Target, a phosphoribulokinase/uridine kinase domain-containing protein from the Bacteroidota/Chlorobiota group: MIIGIGGVSTAGKSSLAFQLRKHFSPKAKVKILCQDDFILPESEIPRIKKHIDWECPDSIDHDMYFQALQRERKVNEIIISEGLFAFNDERVGSLYDKRIFLMIERETFWKRKLADLRWGKEPEWYIEHIWNNYLKFGKIASERENVLRLHSDSKVDLEKVLEYLL

Starting binder, a nanobody: QVQLQESGGGLVQAGGSLRLSCAASGNIFDGYSMGWYRQAPGKEREFVAGIFSSDVIRYADSVKGRFTISRDNAKNTVYLQMNSLKPEDTAVYYCAVLPRGGYFSRKPFLYWGQGTQVTVSS

Backbone model:
């Protein structure tokens, strides 16, 4: 089973992925693929205002990501794919058996992003750019079936997620 | 936080080999990436090799084909096998942990070890 988890930065994708692995292990072999590990070399990533555009679809090596999903499917029972652009590439998206989309309000995104100093203090224009790229490229179509859509401004209900995954 | 302990440095002749180890202690989650940086005297610290949480491996061009990074997740330990060593490889080698969702070139907040000296004589 391959589970896709999408949502903007700070929506709680990685936290949910770890909770799901904790729940299914040790009973099943579980692998988490973090899409951010598949970012292209810096010289190949687009730029915006002389800043590297880390959070755009063209920053991701989608071919490597697709191939990794296919390899891990052969040796794992559950694969959790999580990323800002987890649903952007159609070929990658076709591999998902289940789809989870985490939604947060813009105000929650800004609050969490301003508190997130892992990358230093990012310029406010770049934080807004991340939100705009999310709106343009990171969302899943509202009419798409077989998607669990959750608000993650507060704690995600893991039991609801587990019921969907049955 | 994370604590890192490097070992395996030393003096070696050109063409020789060394294996560096970095044991991570504290609560290292499966989502962390680990790697190696080095700093020669009078130079800036530079990336050498990294292994991401998804097992993606990256090398600096200067070490490709000579160095191999590997990881033992059960021991929270990363290894750097250094073959065909050159005098230019002389540096203090630092183990680093990349926070979740990071990339080594993205100016991350890294946890650093104290470093281990590697000296390659001609």
């Amino acid at each position: 089973m391959i589970i896709g988890i999408g949502g903007v930065s700070t929506a709680g994708k990685s936290s949910l992925a770890f909770q799901l692995r904790k729940h299914f292990s040790p009973k099943a072999k579980v692998k988490i693929l973090c899409q951010d590990d598949f970012i292209l070399p810096e010289s190949e990533i687009p730029r915006i205002k002389k800043h590297i555009d880390w959070e755009c679809p063209d920053s991701i090596d989608h071919d490597m990501y697709f191939q990794a999903l296919q390899r891990e499917r052969k040796v794992n029972e559950i694969i959790i794919s999580e990323g800002l652009f987890a649903f952007n590439d159609e070929r990658v998206g076709s591999l998902y058996d289940k789809r989870i989309f985490l939604m947060i309000e813009r105000e929650t995104f800004w609050k969490r992003k301003l508190a997130d100093l892992r990358w230093g203090k990012e310029p406010e224009w770049y934080i807004e750019h991340i939100w705009n790229n999310y709106l343009k490229f990171g969302k899943i179509a509202s009419e798409r079936e077989n998607v669990l859509r959750l608000h993650s401004d507060s704690k995600v209900d893991l039991e609801k997620v587990l019921e969907y995954l049955l | 936080q994370v604590q890192l302990q490097e070992s395996g440095g030393g003096l070696v002749q050109a063409g020789g080999s060394l294996r560096l180890s970095c044991a991570a202690s504290g609560n290292i989650f499966d989502g962390y990436s680990m790697g190696w940086y080095r700093q020669a005297p009078g130079k800036e610290r530079e990336f050498v090799a990294g292994i991401f949480s998804s097992d993606v491996i990256r090398y600096a061009d200067s070490v490709k084909g000579r160095f191999t990074i590997s990881r033992d997740n059960a021991k929270n330990t990363v290894y750097l096998q250094m073959n065909s060593l050159k005098p230019e490889d002389t540096a203090v080698y630092y183990c680093a942990v990349l926070p979740r969702g990071g990339y080594f070139s993205r100016k991350p907040f890294l946890y650093w070890g104290q470093g281990t000296q590697v000296t390659v004589s001609s």

Both chains are numbered sequentially, without an antibody scheme. The binder's CDR2 sits against the target loop carrying Asp37 and Phe38. CDR3 spans target Trp54, Arg118 and Trp119, beside the acidic Glu55 and Glu122, while CDR1 reaches target Arg21. Every structure and change in binding here is computed, not measured.

Each variant is compared with the template, the best design so far, and its swaps are dropped unless it improves on it. Swaps always refer to binder residues.

## Variant 1, CDR3

Gly101→Ala + Arg106→Ser changes a glycine that grazes the target and an arginine that lies against target Trp54 and Trp119, forming salt bridges with Glu55 and Glu122. The pair is likely a setback. Ala101 adds little and Ser106 holds no steady contact, so leaving that aromatic, acidic patch unattended probably costs binding.

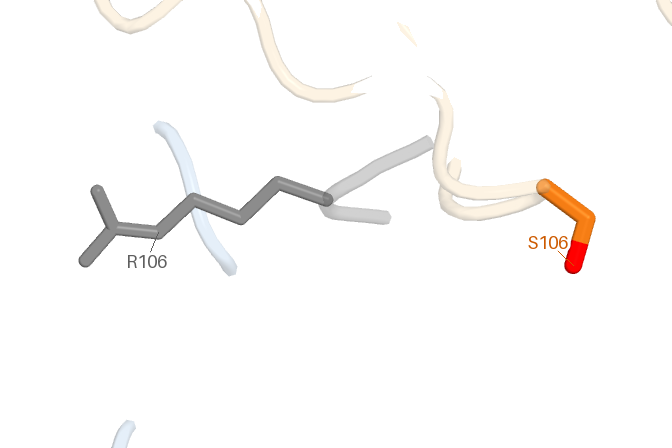
Arg106→Ser, with no target residue near enough to draw; close-ups show old side chains gray, new ones orange and target residues blue. Each close-up shows one of several predicted models, with close polar atoms joined by dashes; the discussion ignores those that don't recur across predictions.

## Variant 2, CDR1 and CDR2

Asp30→Gln + Ser54→Lys replaces the salt bridge partner of target Arg21 and a serine hydrogen-bonded to target Cys34 and Asp37. Following these swaps, the modelled complex shows greatly impaired binding. No reliable pose emerges. Glutamine lacks the charge, and lysine may be too long for the serine's niche.

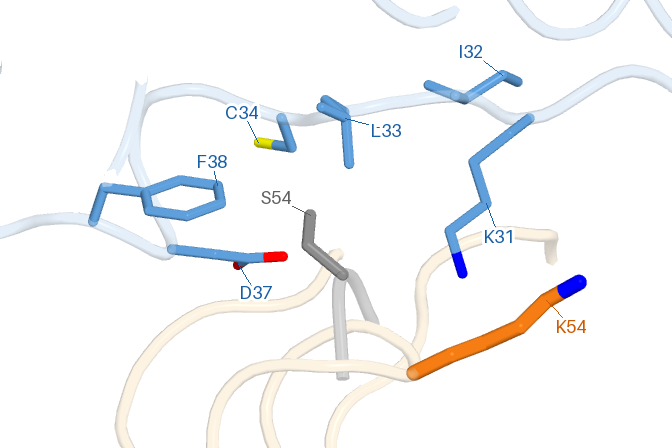
Ser54→Lys overlaid on the template pose, near target Cys34, Asp37 and Phe38.

## Variant 3, CDR3

Pro99→Ser + Arg106→Lys alters a proline resting on target Arg118 and the arginine bridging target Glu55 and Glu122. The computed outcome is negative for binding. Ser99 only brushes the target, and Lys106 finds no lasting partner. Charge alone seems insufficient, perhaps because lysine lacks arginine's flat, hydrogen-bonding head.

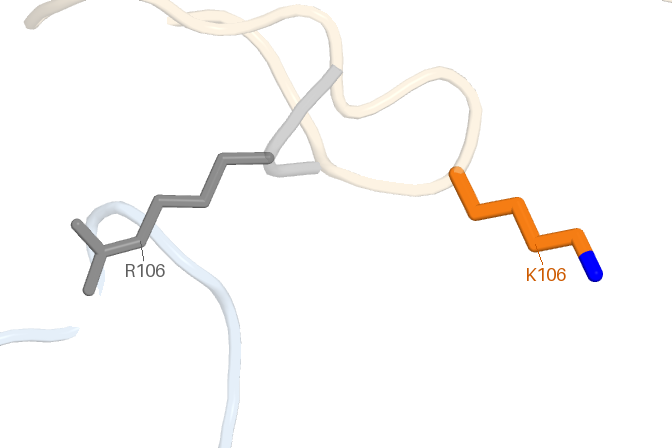
Arg106→Lys, with no target residue near enough to draw.

## Variant 4, CDR3

Gly102→Val + Phe109→Glu changes a glycine at the fringe of the interface and a ring lying against target Leu117 and Arg118. This is likely a wash, and the template stays. Val102 gains contact with target Trp119, while Glu109 loses the ring's packing but keeps the backbone hydrogen bond to Arg118. Gains and losses may cancel.

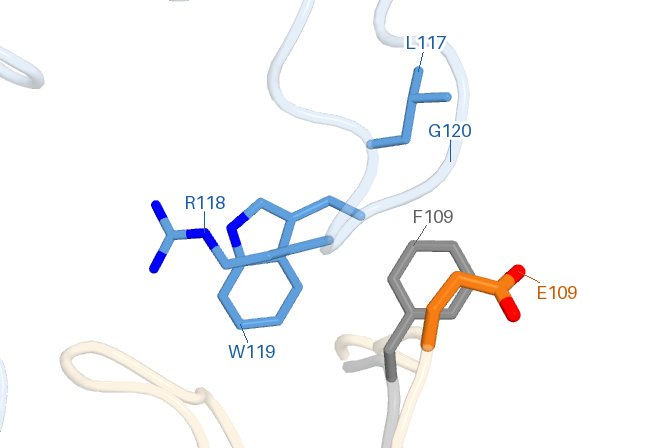
Phe109→Glu beside target Leu117, Arg118 and Trp119.

## Variant 5, CDR2 and CDR3

Val56→Lys + Arg106→Val replaces the valine against target Phe38 and the arginine against target Trp54 and Trp119. Predicted binding is severely impaired, with no dependable pose. Putting charge on a hydrophobic contact while removing it from an acidic patch plausibly harms both.

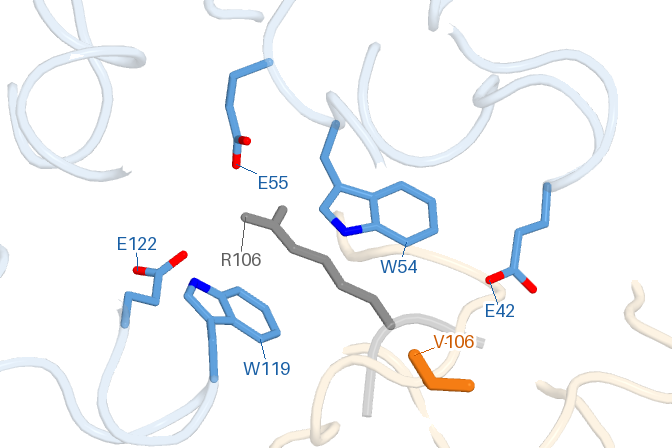
Arg106→Val near target Trp54, Glu55, Trp119 and Glu122.

## Variant 6, CDR2 and CDR3

Val56→Leu + Arg106→Ser alters the same contacts, at target Phe38 and the tryptophans. Against the template, the computed result is negative. Leu56 trades Phe38 for target Met64, Ser106 has no stable partner, and binder Ser54 loses its hydrogen bond to target Cys34. Leucine may nudge CDR2 out of place.

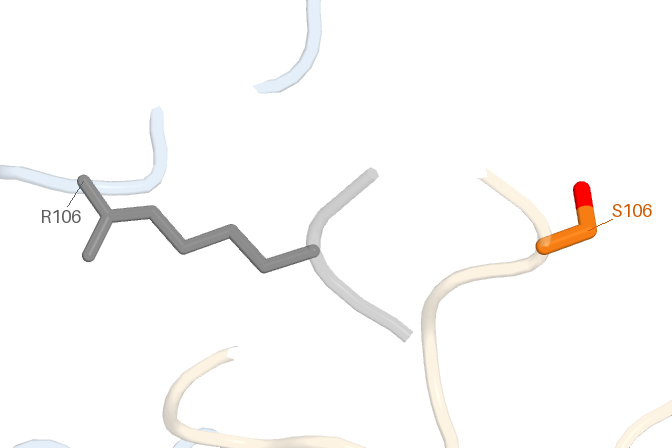
Arg106→Ser, with no target residue within drawing range.

## Variant 7, CDR2 and CDR3

Asp55→Ser + Tyr103→Ile replaces an aspartate paired with target Lys31 and a ring against target Trp54. This is likely a major setback. The pose becomes uncertain, and either the lost charge or the lost flat side chain could be responsible.

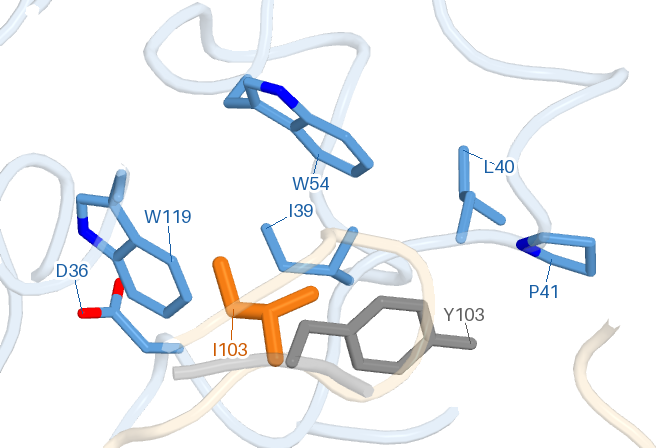
Tyr103→Ile near target Ile39, Trp54 and Trp119.

## Variant 8, CDR2

Phe52→Leu + Val56→Ser changes the residues covering target Asp37 and Phe38, respectively. The complex is predicted to bind far more weakly and has no trustworthy pose. Both swaps reduce nonpolar surface, which may loosen CDR2's hold on this loop.

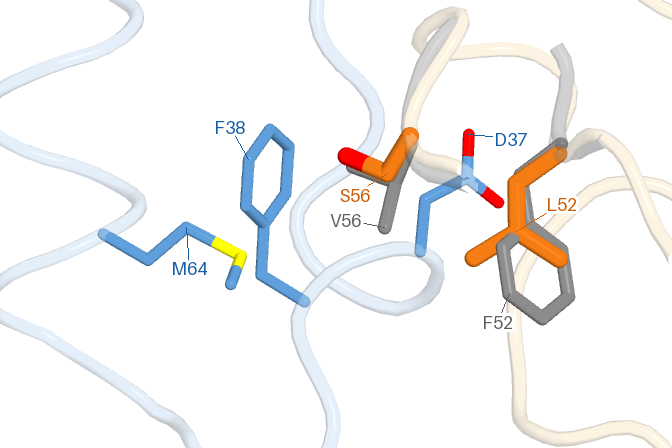
Phe52→Leu + Val56→Ser overlaid on the template pose, with target Asp37, Phe38 and Met64.

## Variant 9, CDR2 and CDR3

Asp55→Glu + Pro108→Met alters the partner of target Lys31 and a proline against target Trp119. The computed outcome is strongly negative, leaving the binder's placement unclear. Glutamate preserves the charge, so its extra length or the loss of proline's rigidity may be the cause.

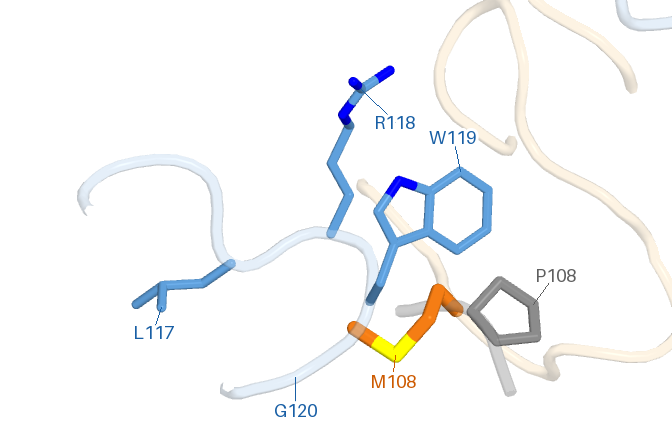
Pro108→Met beside target Arg118 and Trp119.

## Variant 10, CDR3

Gly101→Asp + Phe109→Tyr changes a glycine skimming target Cys34 and Asp36, and the ring on target Leu117 and Arg118. This is likely a setback. No convincing pose results. Repulsion from target Asp36 is plausible, though tyrosine's added hydroxyl cannot be ruled out.

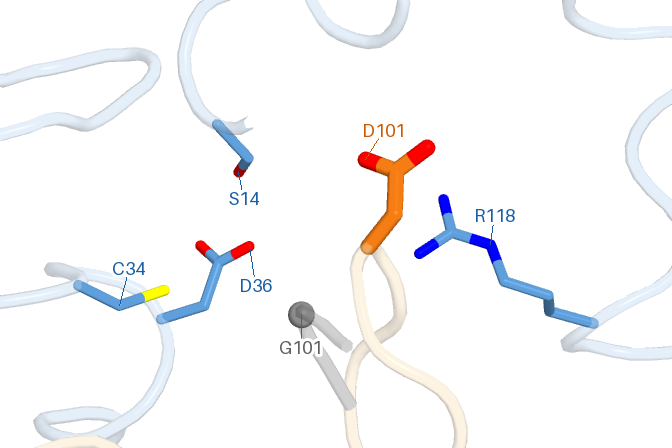
Gly101→Asp overlaid on the template pose, near target Cys34, Asp36 and Arg118.

## Variant 11, CDR2 and CDR3

Arg58→Met + Arg100→Glu replaces one arginine hydrogen-bonded to the target Ile39 backbone and another lying along target Ser14 and Phe18. Modelled binding drops sharply, and the pose is unresolved. Methionine cannot donate that bond, and glutamate probably suits this acid-rich neighborhood poorly.

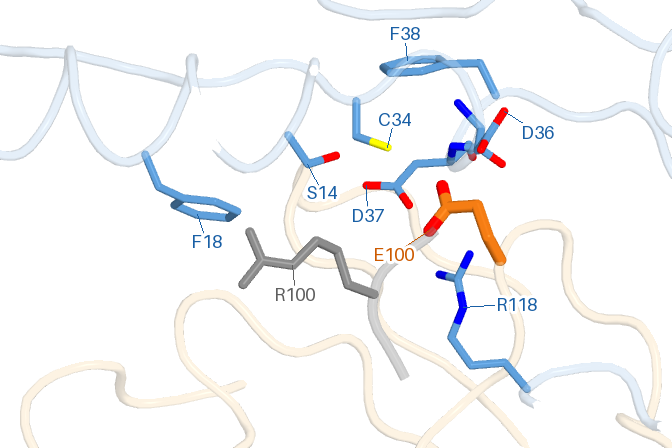
Arg100→Glu overlaid on the template pose, near target Ser14, Phe18, Asp36 and Asp37.

## Variant 12, CDR3

Gly102→Ala + Lys107→Gly changes two residues that only graze target Trp119 and its surroundings. The computed outcome is positive, and this becomes the template. Ala102 makes no steady contact, but the Gly107 backbone hydrogen-bonds to Trp119, and binder Tyr103 gains contact with target Asp36. The benefit may come from loop shape, with neither swap separately creditable.

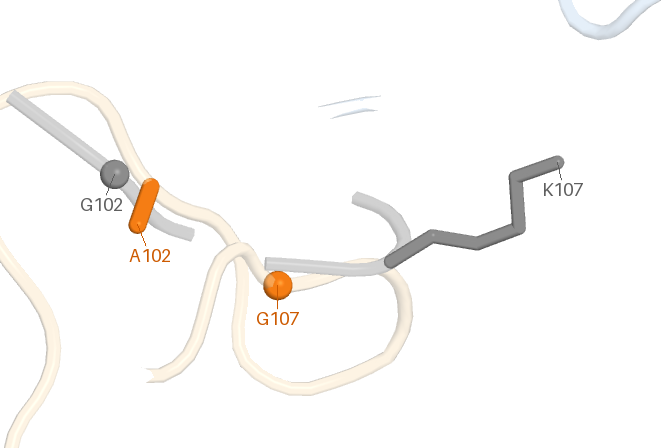
Gly102→Ala + Lys107→Gly, with no target residue near enough to draw.

## Variant 13, CDR3

Arg106→Met + Gly107→Asp replaces the arginine now paired with target Glu122 and the glycine bonded to target Trp119. This is likely a large setback, and no firm pose is found. The loop loses a cation and gains an anion near target glutamates, probably a poor exchange.

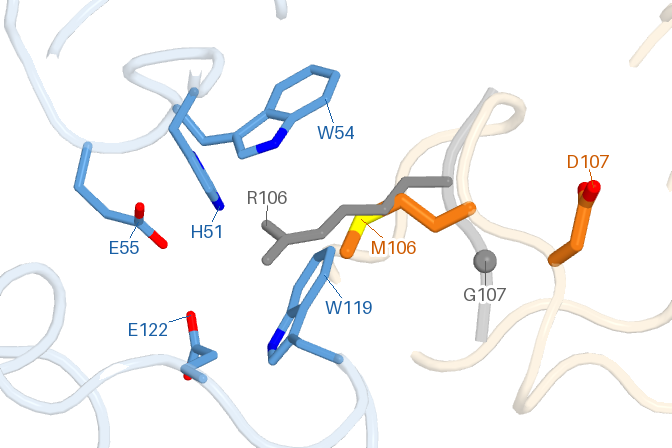
Arg106→Met + Gly107→Asp near target Trp54, Glu55, Trp119 and Glu122.

## Variant 14, CDR2 and CDR3

Ser54→Leu + Gly101→Arg changes a serine hydrogen-bonded to target Asp37 and a glycine just reaching target Asp36. Predicted binding is heavily impaired, without a credible pose. Leucine has no hydroxyl, and both replacements may crowd the target loop.

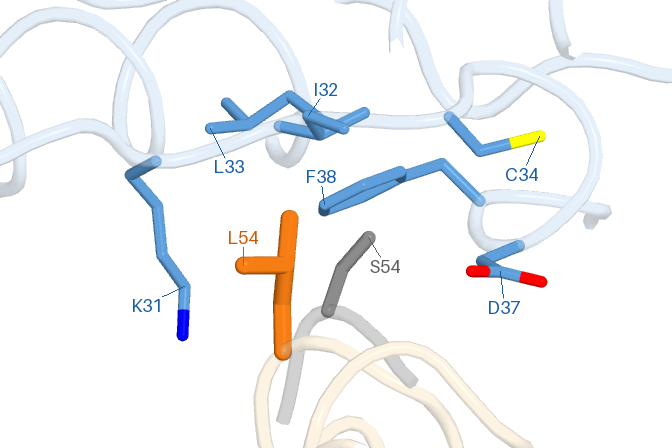
Ser54→Leu near target Cys34, Asp37 and Phe38.

## Variant 15, CDR2

Ser53→Gly + Ser54→Ala removes two hydroxyls that hydrogen-bond to target Asp37. The computed outcome is strongly negative, and the pose is in doubt. Neither swap adds bulk, which suggests that the serines' hydrogen bonds matter, beyond their small size.

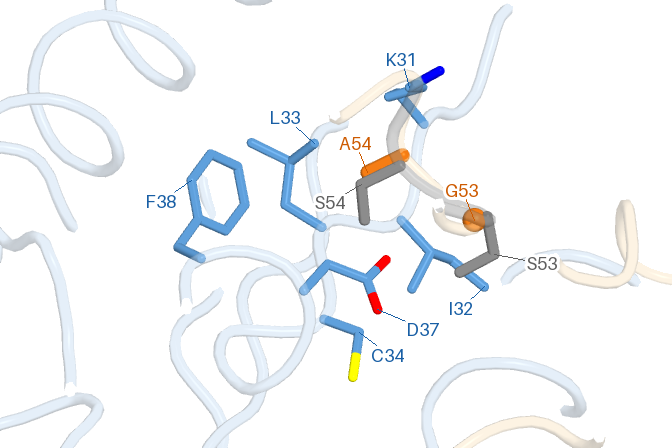
Ser53→Gly + Ser54→Ala overlaid on the template pose, near target Cys34, Asp37 and Phe38.

## Variant 16, CDR2 and CDR3

Val56→Ile + Gly107→Glu alters the contacts with target Phe38 and Trp119. This is likely a setback. Ile56 keeps Phe38 and adds target Met64, but Glu107 loses the hydrogen bond, and binder Pro108 slips off target Arg118 and Trp119. Disturbance of CDR3 seems the likelier cause.

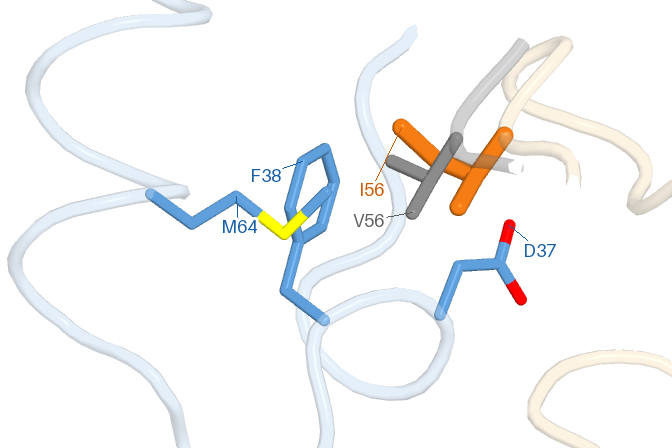
Val56→Ile beside target Phe38 and Met64.

## Variant 17, CDR3

Tyr103→Arg + Arg106→Glu replaces a ring touching target Asp36, Ile39 and Trp54, and the arginine touching target Trp54, Trp119 and Glu122. The modelled complex shows improved binding and becomes the template.

Arg103 lies against target Trp54 and forms salt bridges with Glu55 and Glu122, while Glu106 contacts and hydrogen-bonds to Trp54. Binder Arg100, Gly101 and Ser105 gain polar contacts with target Glu82, Asp37 and Glu42, respectively, though Gly107 loses its hydrogen bond. Arg103 apparently takes over the role of Arg106, which could explain why earlier swaps at 106, lacking such a substitute, fared poorly.

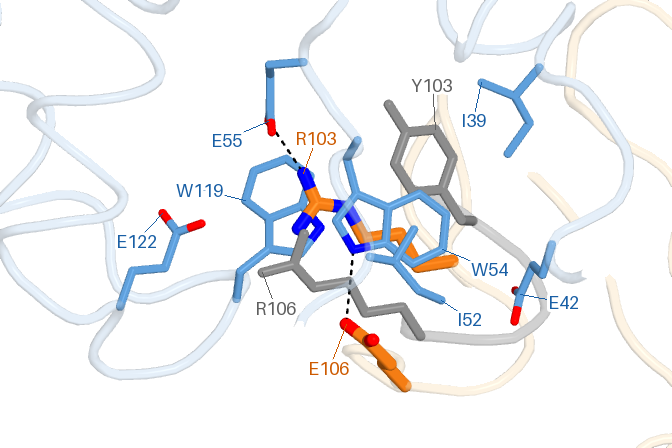
Tyr103→Arg + Arg106→Glu among target Glu42, Trp54, Glu55 and Glu122.

## Variant 18, CDR2 and CDR3

Val56→Leu + Ser105→Arg changes the valine now against target Phe38 and Met64, and a serine hydrogen-bonded to target Glu42. The computed outcome is strongly negative, with no settled pose. Arginine complements Glu42 in charge but may not fit, and leucine could also contribute.

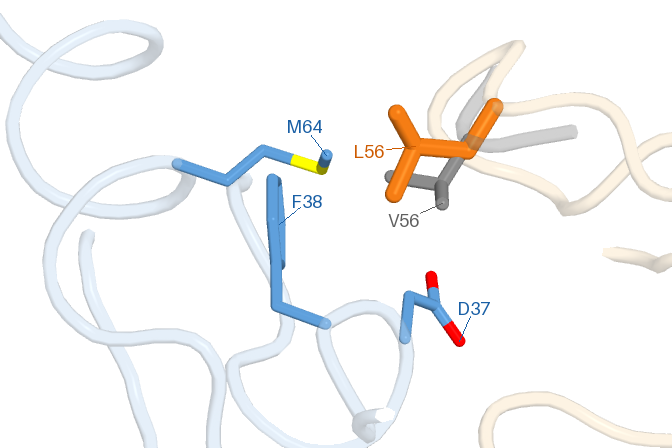
Val56→Leu beside target Asp37, Phe38 and Met64.

## The resulting design

The best design is variant 17, carrying Gly102→Ala + Tyr103→Arg + Arg106→Glu + Lys107→Gly. It is predicted to bind far better than the starting nanobody, with moderate confidence in the interface.

Its sequence: QVQLQESGGGLVQAGGSLRLSCAASGNIFDGYSMGWYRQAPGKEREFVAGIFSSDVIRYADSVKGRFTISRDNAKNTVYLQMNSLKPEDTAVYYCAVLPRGARFSEGPFLYWGQGTQVTVSS

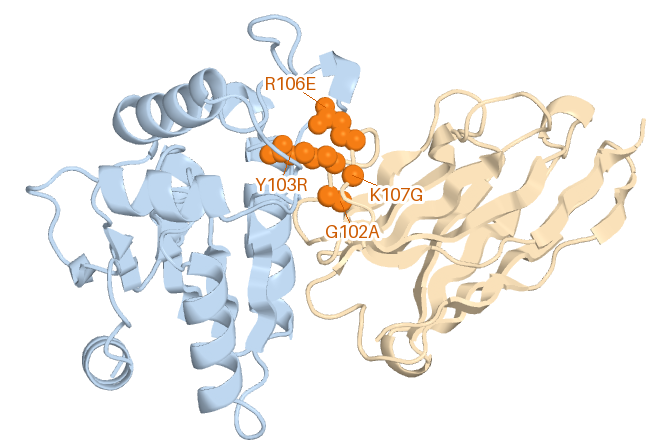
The whole complex, target pale blue and binder pale orange, with side chains that differ from the start as orange spheres.

## What this target wants

Because swaps came in pairs, preferences at single positions are inferences. In CDR2, the predictions favor small hydroxyl side chains at 53 and 54 for target Asp37, flanked by Phe52, a compact Val56 against target Phe38 and Met64, and Arg58 bonding to the target Ile39 backbone.

In CDR3, they favor an arginine that lies on target Trp54 and reaches Glu55 and Glu122, best placed at 103 with glutamate at 106. They also favor Arg100 toward target Phe18 and Glu82, glycine at 101 and 107, Ser105 for target Glu42, and Pro108 against target Arg118 and Trp119. In CDR1, Asp30 supplies the charge for target Arg21.

The predictions argue against bulk at binder positions 54 and 101, acids at 100 and 107, and replacing Asp55 or Val56. Above all, they disfavor removing the arginine from the target's tryptophan and glutamate patch without supplying another.